Mutations in a nanobody designed against plasmid stabilization protein

The target is plasmid stabilization protein, or possibly one domain of it.

Target sequence: MLKYFLHPAAEKELSRIPLKEQGRIIEKLQELCRFSHPLQHQKVIKLGGKEYEEFRLRVGDYRIKFIFRKPSFIFITHVQHRQVGY

Starting nanobody, numbered sequentially like the target and not by an antibody scheme: QVQLQESGGGLVQAGGSLRLSCAASGRTFSIGTMGWFRQAPGKEREFVAAIRAVGGRTKYVDSVKGRFTISRDNSKNTVYLEMNSLKPEDTAVYYCGASRNPLKLSSRPEAYDYWGQGTQVTVSS

Folding the sequences together gives this model.
Amino acid sequence: MLKYFLHPAAEKELSRIPLKEQGRIIEKLQELCRFSHPLQHQKVIKLGGKEYEEFRLRVGDYRIKFIFRKPSFIFITHVQHRQVGY
Amino acid sequence: QVQLQESGGGLVQAGGSLRLSCAASGRTFSIGTMGWFRQAPGKEREFVAAIRAVGGRTKYVDSVKGRFTISRDNSKNTVYLEMNSLKPEDTAVYYCGASRNPLKLSSRPEAYDYWGQGTQVTVSS
């Protein structure tokens, strides 16, 4: 099972989102943590070009970026609204 | 809609221990911070402890620090209150509350959106 923690900056980003969406994001993070590896979740993709393993989870219009520290630690670095038209 | 059900209350001698449970059901995805309050006869409902959904941060009223421990199991949507070194002044009906805010710890009853029916804790001398 995975365990997640939020960087203070990501926690602040999450707090600015409507409460309903905050709850939805937290529920999906808990769902992700029932797996043994982030890529077992259909809404997770691996981000490329970095020395450490960075991933992104999609929850509706939000994108949650995180670092995976083996064997079980997920460190949430960003909670951001999808950018449409960029 | 969220329903909260407390359990684990009872009669115990001073110095003893009890473990309270509060199970949430219904629309549990909307549950954030969970807390315990207590109310003795003729008194206002008093904050005891709270734990938020994120990061496991907790808050306690000073009178229970070091004696009570709040914890939660998000996979079961359940919060626990482990009560040790119980005193007669801990005698009260204990209520479980839940807030939709997953990030704020609050000691104010007004911050909680859902409430259980309560479980009686009686500590005899």
């Amino acid at each position: 099972m995975l365990k997640y923690f939020l960087h203070p900056a990501a926690e602040k980003e999450l707090s600015r989102i409507p409460l309903k969406e905050q709850g939805r994001i937290i529920e999906k993070l808990q769902e992700l943590c029932r797996f043994s590896h982030p890529l077992q979740h259909q809404k997770v993709i691996k981000l490329g070009g970095k020395e450490y393993e960075e991933f992104r989870l999609r929850v509706g219009d939000y994108r949650i970026k995180f670092i995976f520290r083996k064997p079980s630690f997920i460190f949430i670095t960003h909670v951001q609204h999808r950018q449409v038209g960029y | 809609q969220v329903q909260l059900q407390e359990s684990g209350g009872g009669l115990v001698q001073a110095g003893g221990s009890l473990r309270l449970s509060c199970a949430a059901s219904g629309r549990t995805f909307s549950i954030g911070t969970m807390g315990w309050f207590r109310q003795a006869p003729g008194k206002e409902r008093e904050f005891v402890a709270a734990i938020r959904a994120v990061g496991g941060r907790t808050k306690y009223v000073d009178s229970v620090k070091g004696r009570f421990t709040i914890s939660r199991d998000n996979s079961k949507n359940t919060v626990y209150l482990e009560m040790n070194s119980l005193k007669p002044e801990d005698t009260a009906v204990y209520y479980c509350g839940a807030s939709r805010n997953p990030l704020k710890l609050s000691s104010r009853p007004e911050a909680y959106d859902y409430w259980g029916q309560g479980t009686q804790v009686t500590v005899s001398s």

All structures and outcomes here are computed predictions, and none has been measured in an experiment.

1. In the first round, P102V+L103G in the binder's CDR3 is predicted to bind more loosely than the parent sequence, here the starting design. Neither molecule is placed reliably on the target, so no contact explains the difference. The mutations remove a rigid proline and a hydrophobic side chain, which may leave the loop less ordered. Both are dropped.

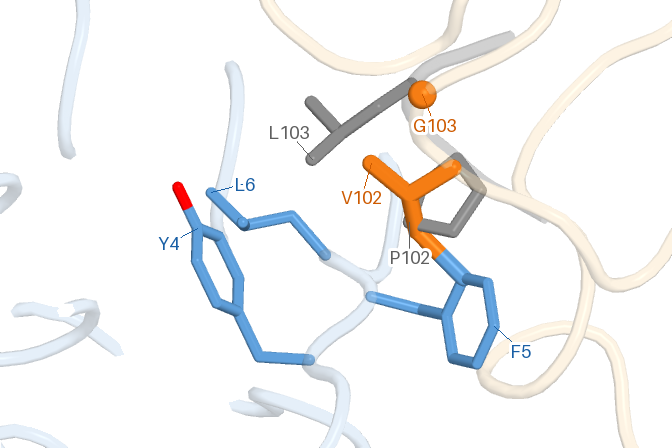
P102V+L103G near target Y4, F5 and L6, with the old binder laid onto the new pose; in close-ups, old side chains are gray, new ones orange and target residues blue. These views use one predicted model apiece and draw its polar contacts as dashes; some don't hold up in repeat predictions, and the text doesn't count them.

2. Predicted binding after F29Q+R57H, in CDR1 and CDR2 respectively, is worse than that of the parent sequence. The pair gives up an aromatic ring and a firm positive charge, but the binding position remains uncertain and neither change can be singled out. The starting design stays.

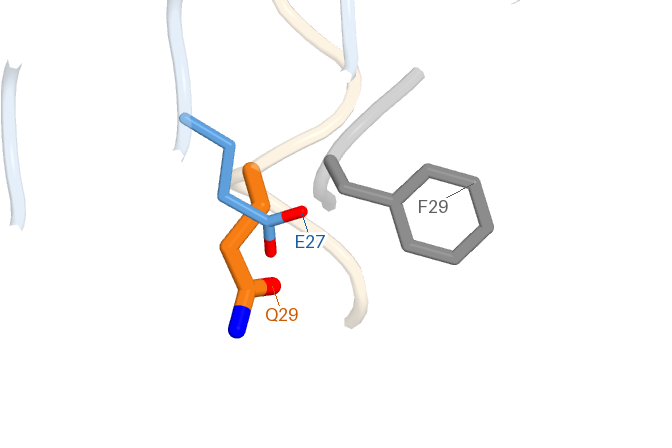
F29Q beside target E27.

3. R100D+L103Q pushes modelled binding downward. These CDR3 mutations reverse a charge and make a hydrophobic position polar. With no dependable complex before or after, the cause is unresolved, and the pair is discarded.

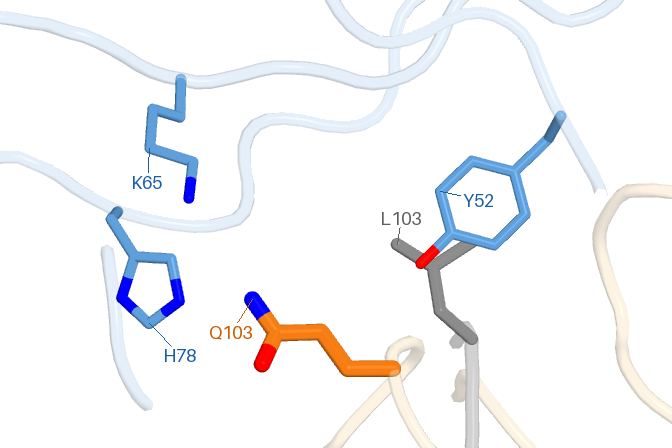
L103Q near target Y52, K65 and H78, with the old binder laid onto the new pose.

4. Binding with I31T, in CDR1, is predicted to improve. Where the parent sequence has no settled position, the variant docks with T31 against G23, I26 and E27 on a target helix. Threonine keeps a methyl group and adds a hydroxyl, so it may suit this partly hydrophobic, partly acidic surface better than the larger isoleucine. This variant becomes the parent sequence.

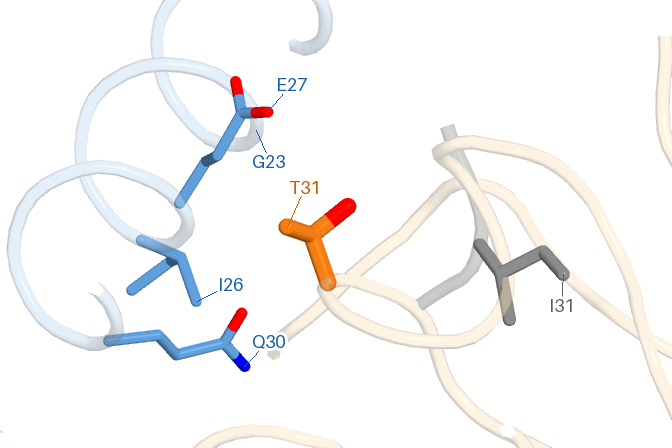
I31T with target G23, I26, E27 and Q30, the old binder laid onto the new pose.

5. With N101G, the computed affinity for the target falls sharply. In the parent sequence, N101 of CDR3 rests against target L19; with glycine, the whole binder loses its defined placement. Removing the side chain may cost that contact, make the loop too flexible, or both. N101 is retained.

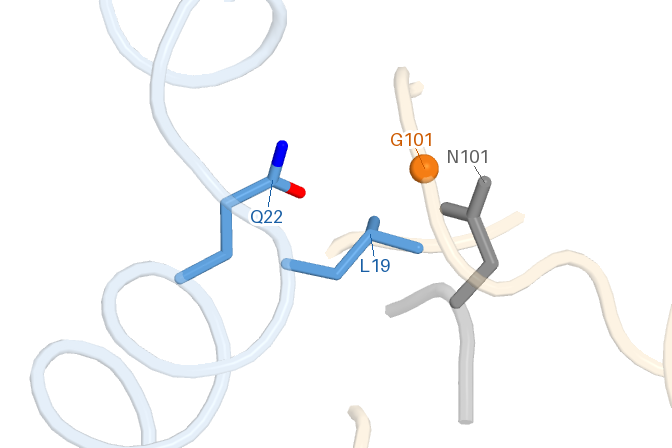
N101G near target L19 and Q22.

6. According to the prediction, the A53M+P102I variant binds much worse than the parent sequence. Beforehand, A53 in CDR2 only grazes target Y4 and I26, while P102 in CDR3 lies against target Q22 and I26. Afterward, no reliable arrangement emerges. Methionine could crowd the interface, or isoleucine could alter the loop's shape, and this round cannot separate the two. Neither is kept.

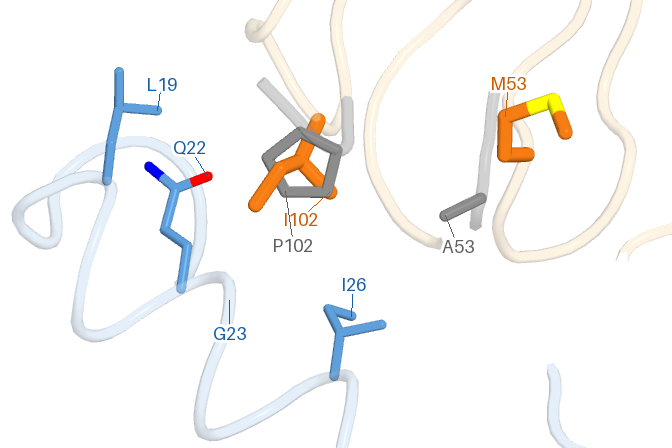
A53M+P102I with target L19, Q22, G23 and I26.

7. G55N+A111D probably binds more tightly than the parent sequence in the model. G55 in CDR2 has no lasting contact, whereas N55 lies against F5 and L6 on a target strand and hydrogen-bonds to the L6 backbone. An amide side chain is a natural partner for exposed backbone groups. CDR3 position 111 stays clear of the target before and after, and binder T31 loses its contact with target G23. The contacts suggest N55 as the contributor, though it is not tested alone. Both mutations are carried forward.

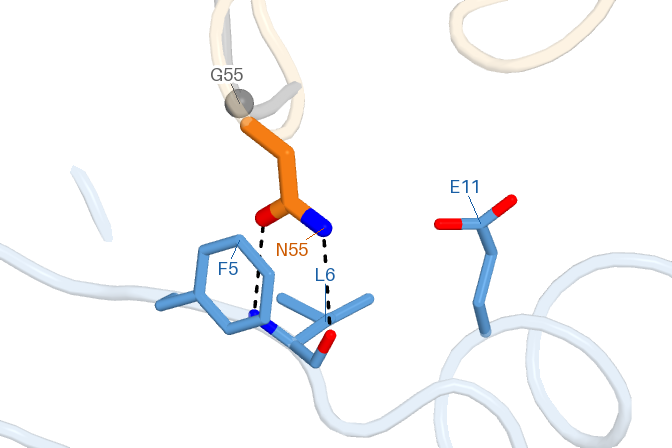
G55N beside target F5, L6 and E11.

8. Predicted binding after N101S is on par with that of the parent sequence. Serine only brushes target L19, which asparagine contacts more fully. Close packing here therefore seems dispensable, and the loss with glycine may owe more to loop flexibility. The parent sequence keeps N101.

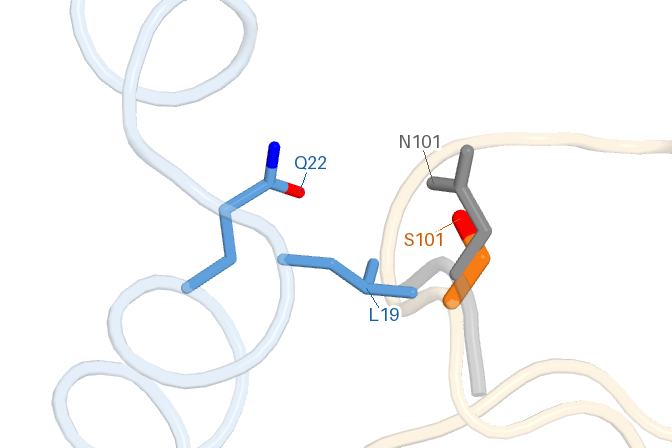
N101S near target L19 and Q22.

9. A53P+G56D, both in CDR2, moves computed binding upward. P53 touches target Y4 and Q30 as lightly as A53 does, and position 56 has no persistent partner as either glycine or aspartate. The contacts thus do not explain the gain. Adding a proline and removing a glycine may steady the loop that presents N55. The pair enters the parent sequence.

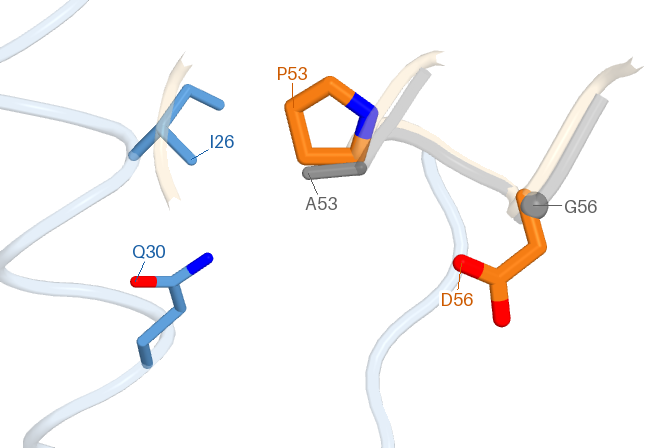
A53P+G56D near target I26 and Q30.

10. Binding with R100K is expected to hold. Neither side chain at this CDR3 position engages the target consistently, and the positive charge is conserved, which fits a neutral result. R100 stays.

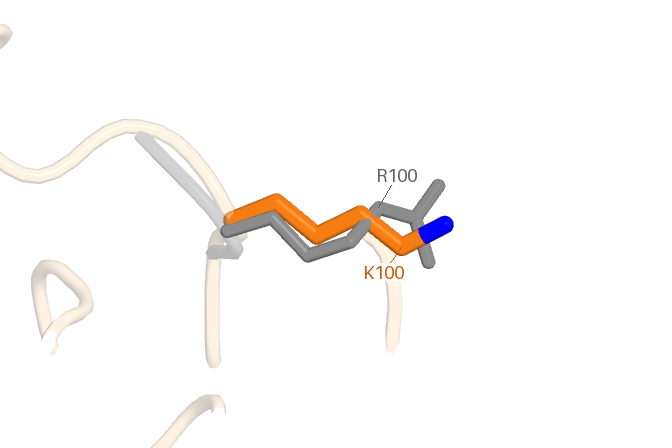
R100K, with no target residue close enough to be drawn.

11. With F29S, the predicted affinity stays about where it was. Neither phenylalanine nor serine at this CDR1 position keeps contact with the target, so the ring appears to add little to the interface. The mutation is not adopted.

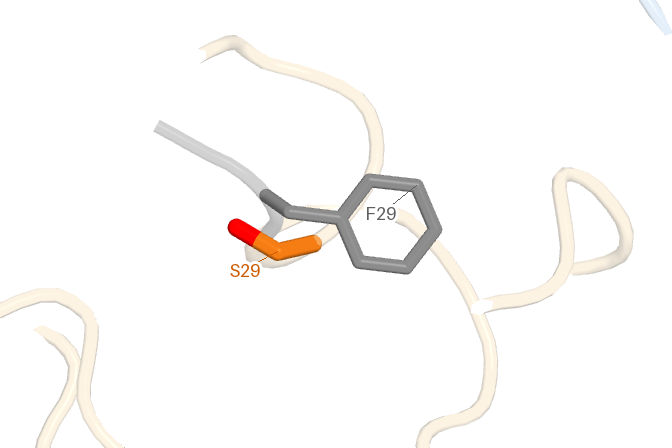
F29S, with no target residue near enough to be shown.

12. The R52H variant is predicted to bind far worse than the parent sequence. R52 in CDR2 forms a salt bridge with E11 on a target helix, and with histidine the complex is no longer well defined. Histidine is shorter and mostly uncharged at neutral pH, so it probably cannot replace that anchor. R52 is retained.

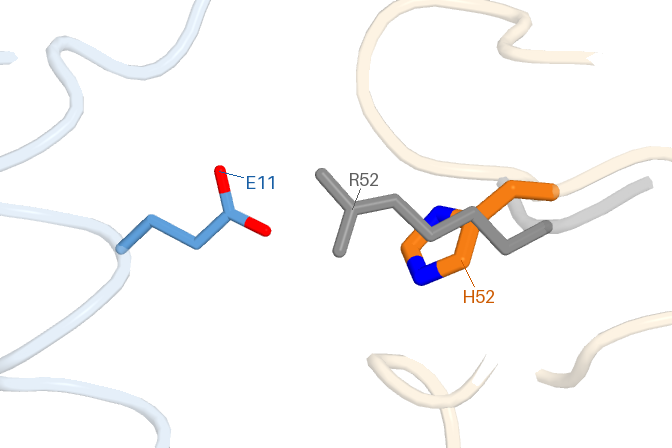
R52H beside target E11.

13. In the model, P102H is probably indistinguishable from the parent sequence. Histidine keeps proline's contacts with target Q22 and I26, reaches target L19 and G23 as well, and hydrogen-bonds to the backbone of both. Elsewhere, binder S30 loses a hydrogen bond to target Q30, and binder N101 loses its packing against target L19. The gains and losses may cancel, and P102 stays.

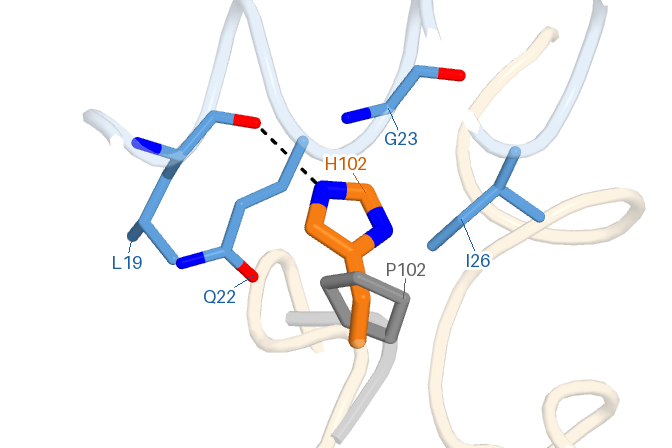
P102H with target L19, Q22, G23 and I26.

14. Computed binding after R52Y+N101W is much worse than that of the parent sequence. The R52 salt bridge to target E11 and the N101 contact with target L19 give way to an uncertain placement. Tyrosine lacks arginine's charge, which could suffice given round 12, although the bulky tryptophan may also interfere. Both are dropped.

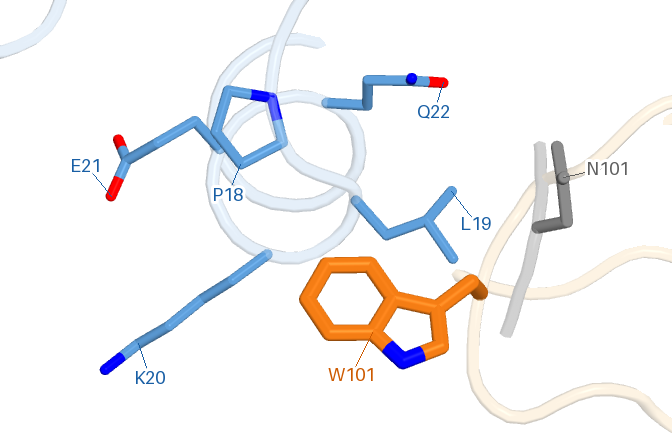
N101W near target P18, L19, K20, E21 and Q22, with the variant laid onto the earlier design's pose.

15. L103F drives predicted binding steeply downward. L103 in CDR3 sits against target E11, L14 and S15, and phenylalanine keeps these contacts while adding target Q22. Other binder residues change partners: T31 regains target G23, V54 gains target E11 but loses target L6, and N55 adds a hydrogen bond to target E11. The added contacts do not account for the decline. The larger, flat ring may fit poorly and shift the binder. L103 is retained.

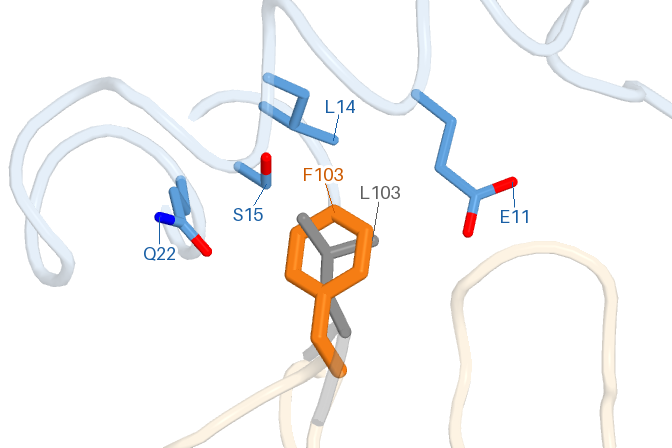
L103F with target E11, L14, S15 and Q22.

16. Binding with N55G+D111G is predicted to worsen. Glycine at position 55 gives up the packing against target F5 and L6 and the hydrogen bond to the L6 backbone, while position 111 again has no stable partner. This agrees with round 7 in pointing to N55, but position 111 changes in both rounds, so an indirect effect from it remains possible. The parent sequence is unchanged.

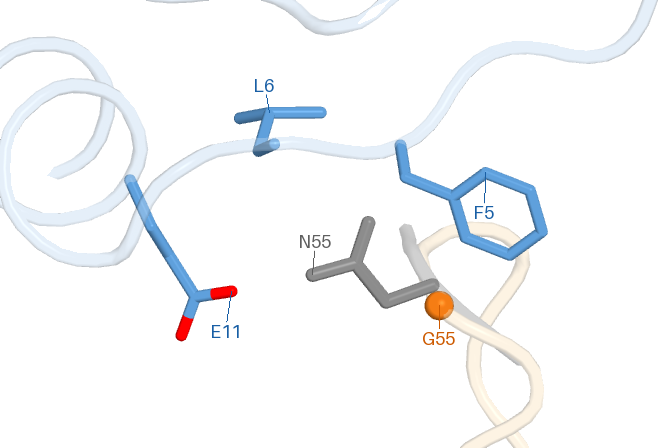
N55G beside target F5, L6 and E11.

The best design is that of round 9, carrying I31T+A53P+G55N+G56D+A111D. It is predicted to bind far better than the starting design, with moderate confidence in the modelled interface.

Final sequence: QVQLQESGGGLVQAGGSLRLSCAASGRTFSTGTMGWFRQAPGKEREFVAAIRPVNDRTKYVDSVKGRFTISRDNSKNTVYLEMNSLKPEDTAVYYCGASRNPLKLSSRPEDYDYWGQGTQVTVSS

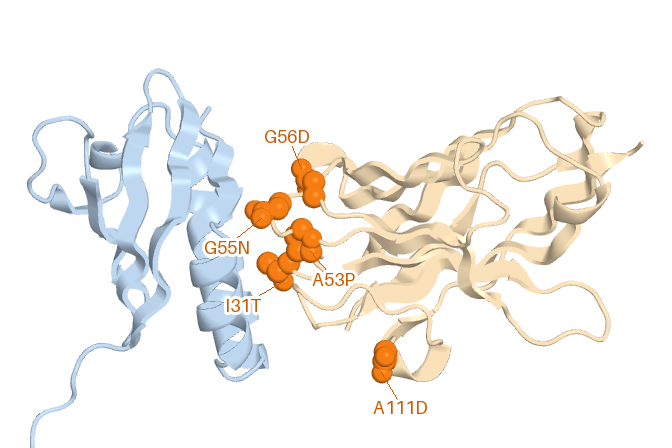
The whole final complex, with the target pale blue, the binder pale orange and side chains that differ from the start as orange spheres.

The predictions favor a binder that engages both the target's helical surface and the strand beside it. In CDR1, they favor a small, partly polar T31 against target I26 and E27, with S30 hydrogen-bonded to target Q30. In CDR2, they favor the long, positive R52 for target E11, the hydrophobic V54 against target L6 and I26, and the N55 amide at target F5 and L6. Binder S30 and V54 are never mutated, so their roles rest on contacts alone. P53+G56D is favored as a pair, possibly for loop shape.

In CDR3, the predictions favor asparagine or serine at 101 near target L19, proline or histidine at 102 against target Q22 and I26, and leucine at 103 against target E11, L14 and S15. Binder positions 29 and 100 make no lasting contact and tolerate serine and lysine, respectively. The changes to avoid are loss of the charge at 52, glycine at 101 and phenylalanine at 103, along with the combinations A53M+P102I and N55G+D111G. Added contacts alone are an unreliable guide to predicted binding on this target.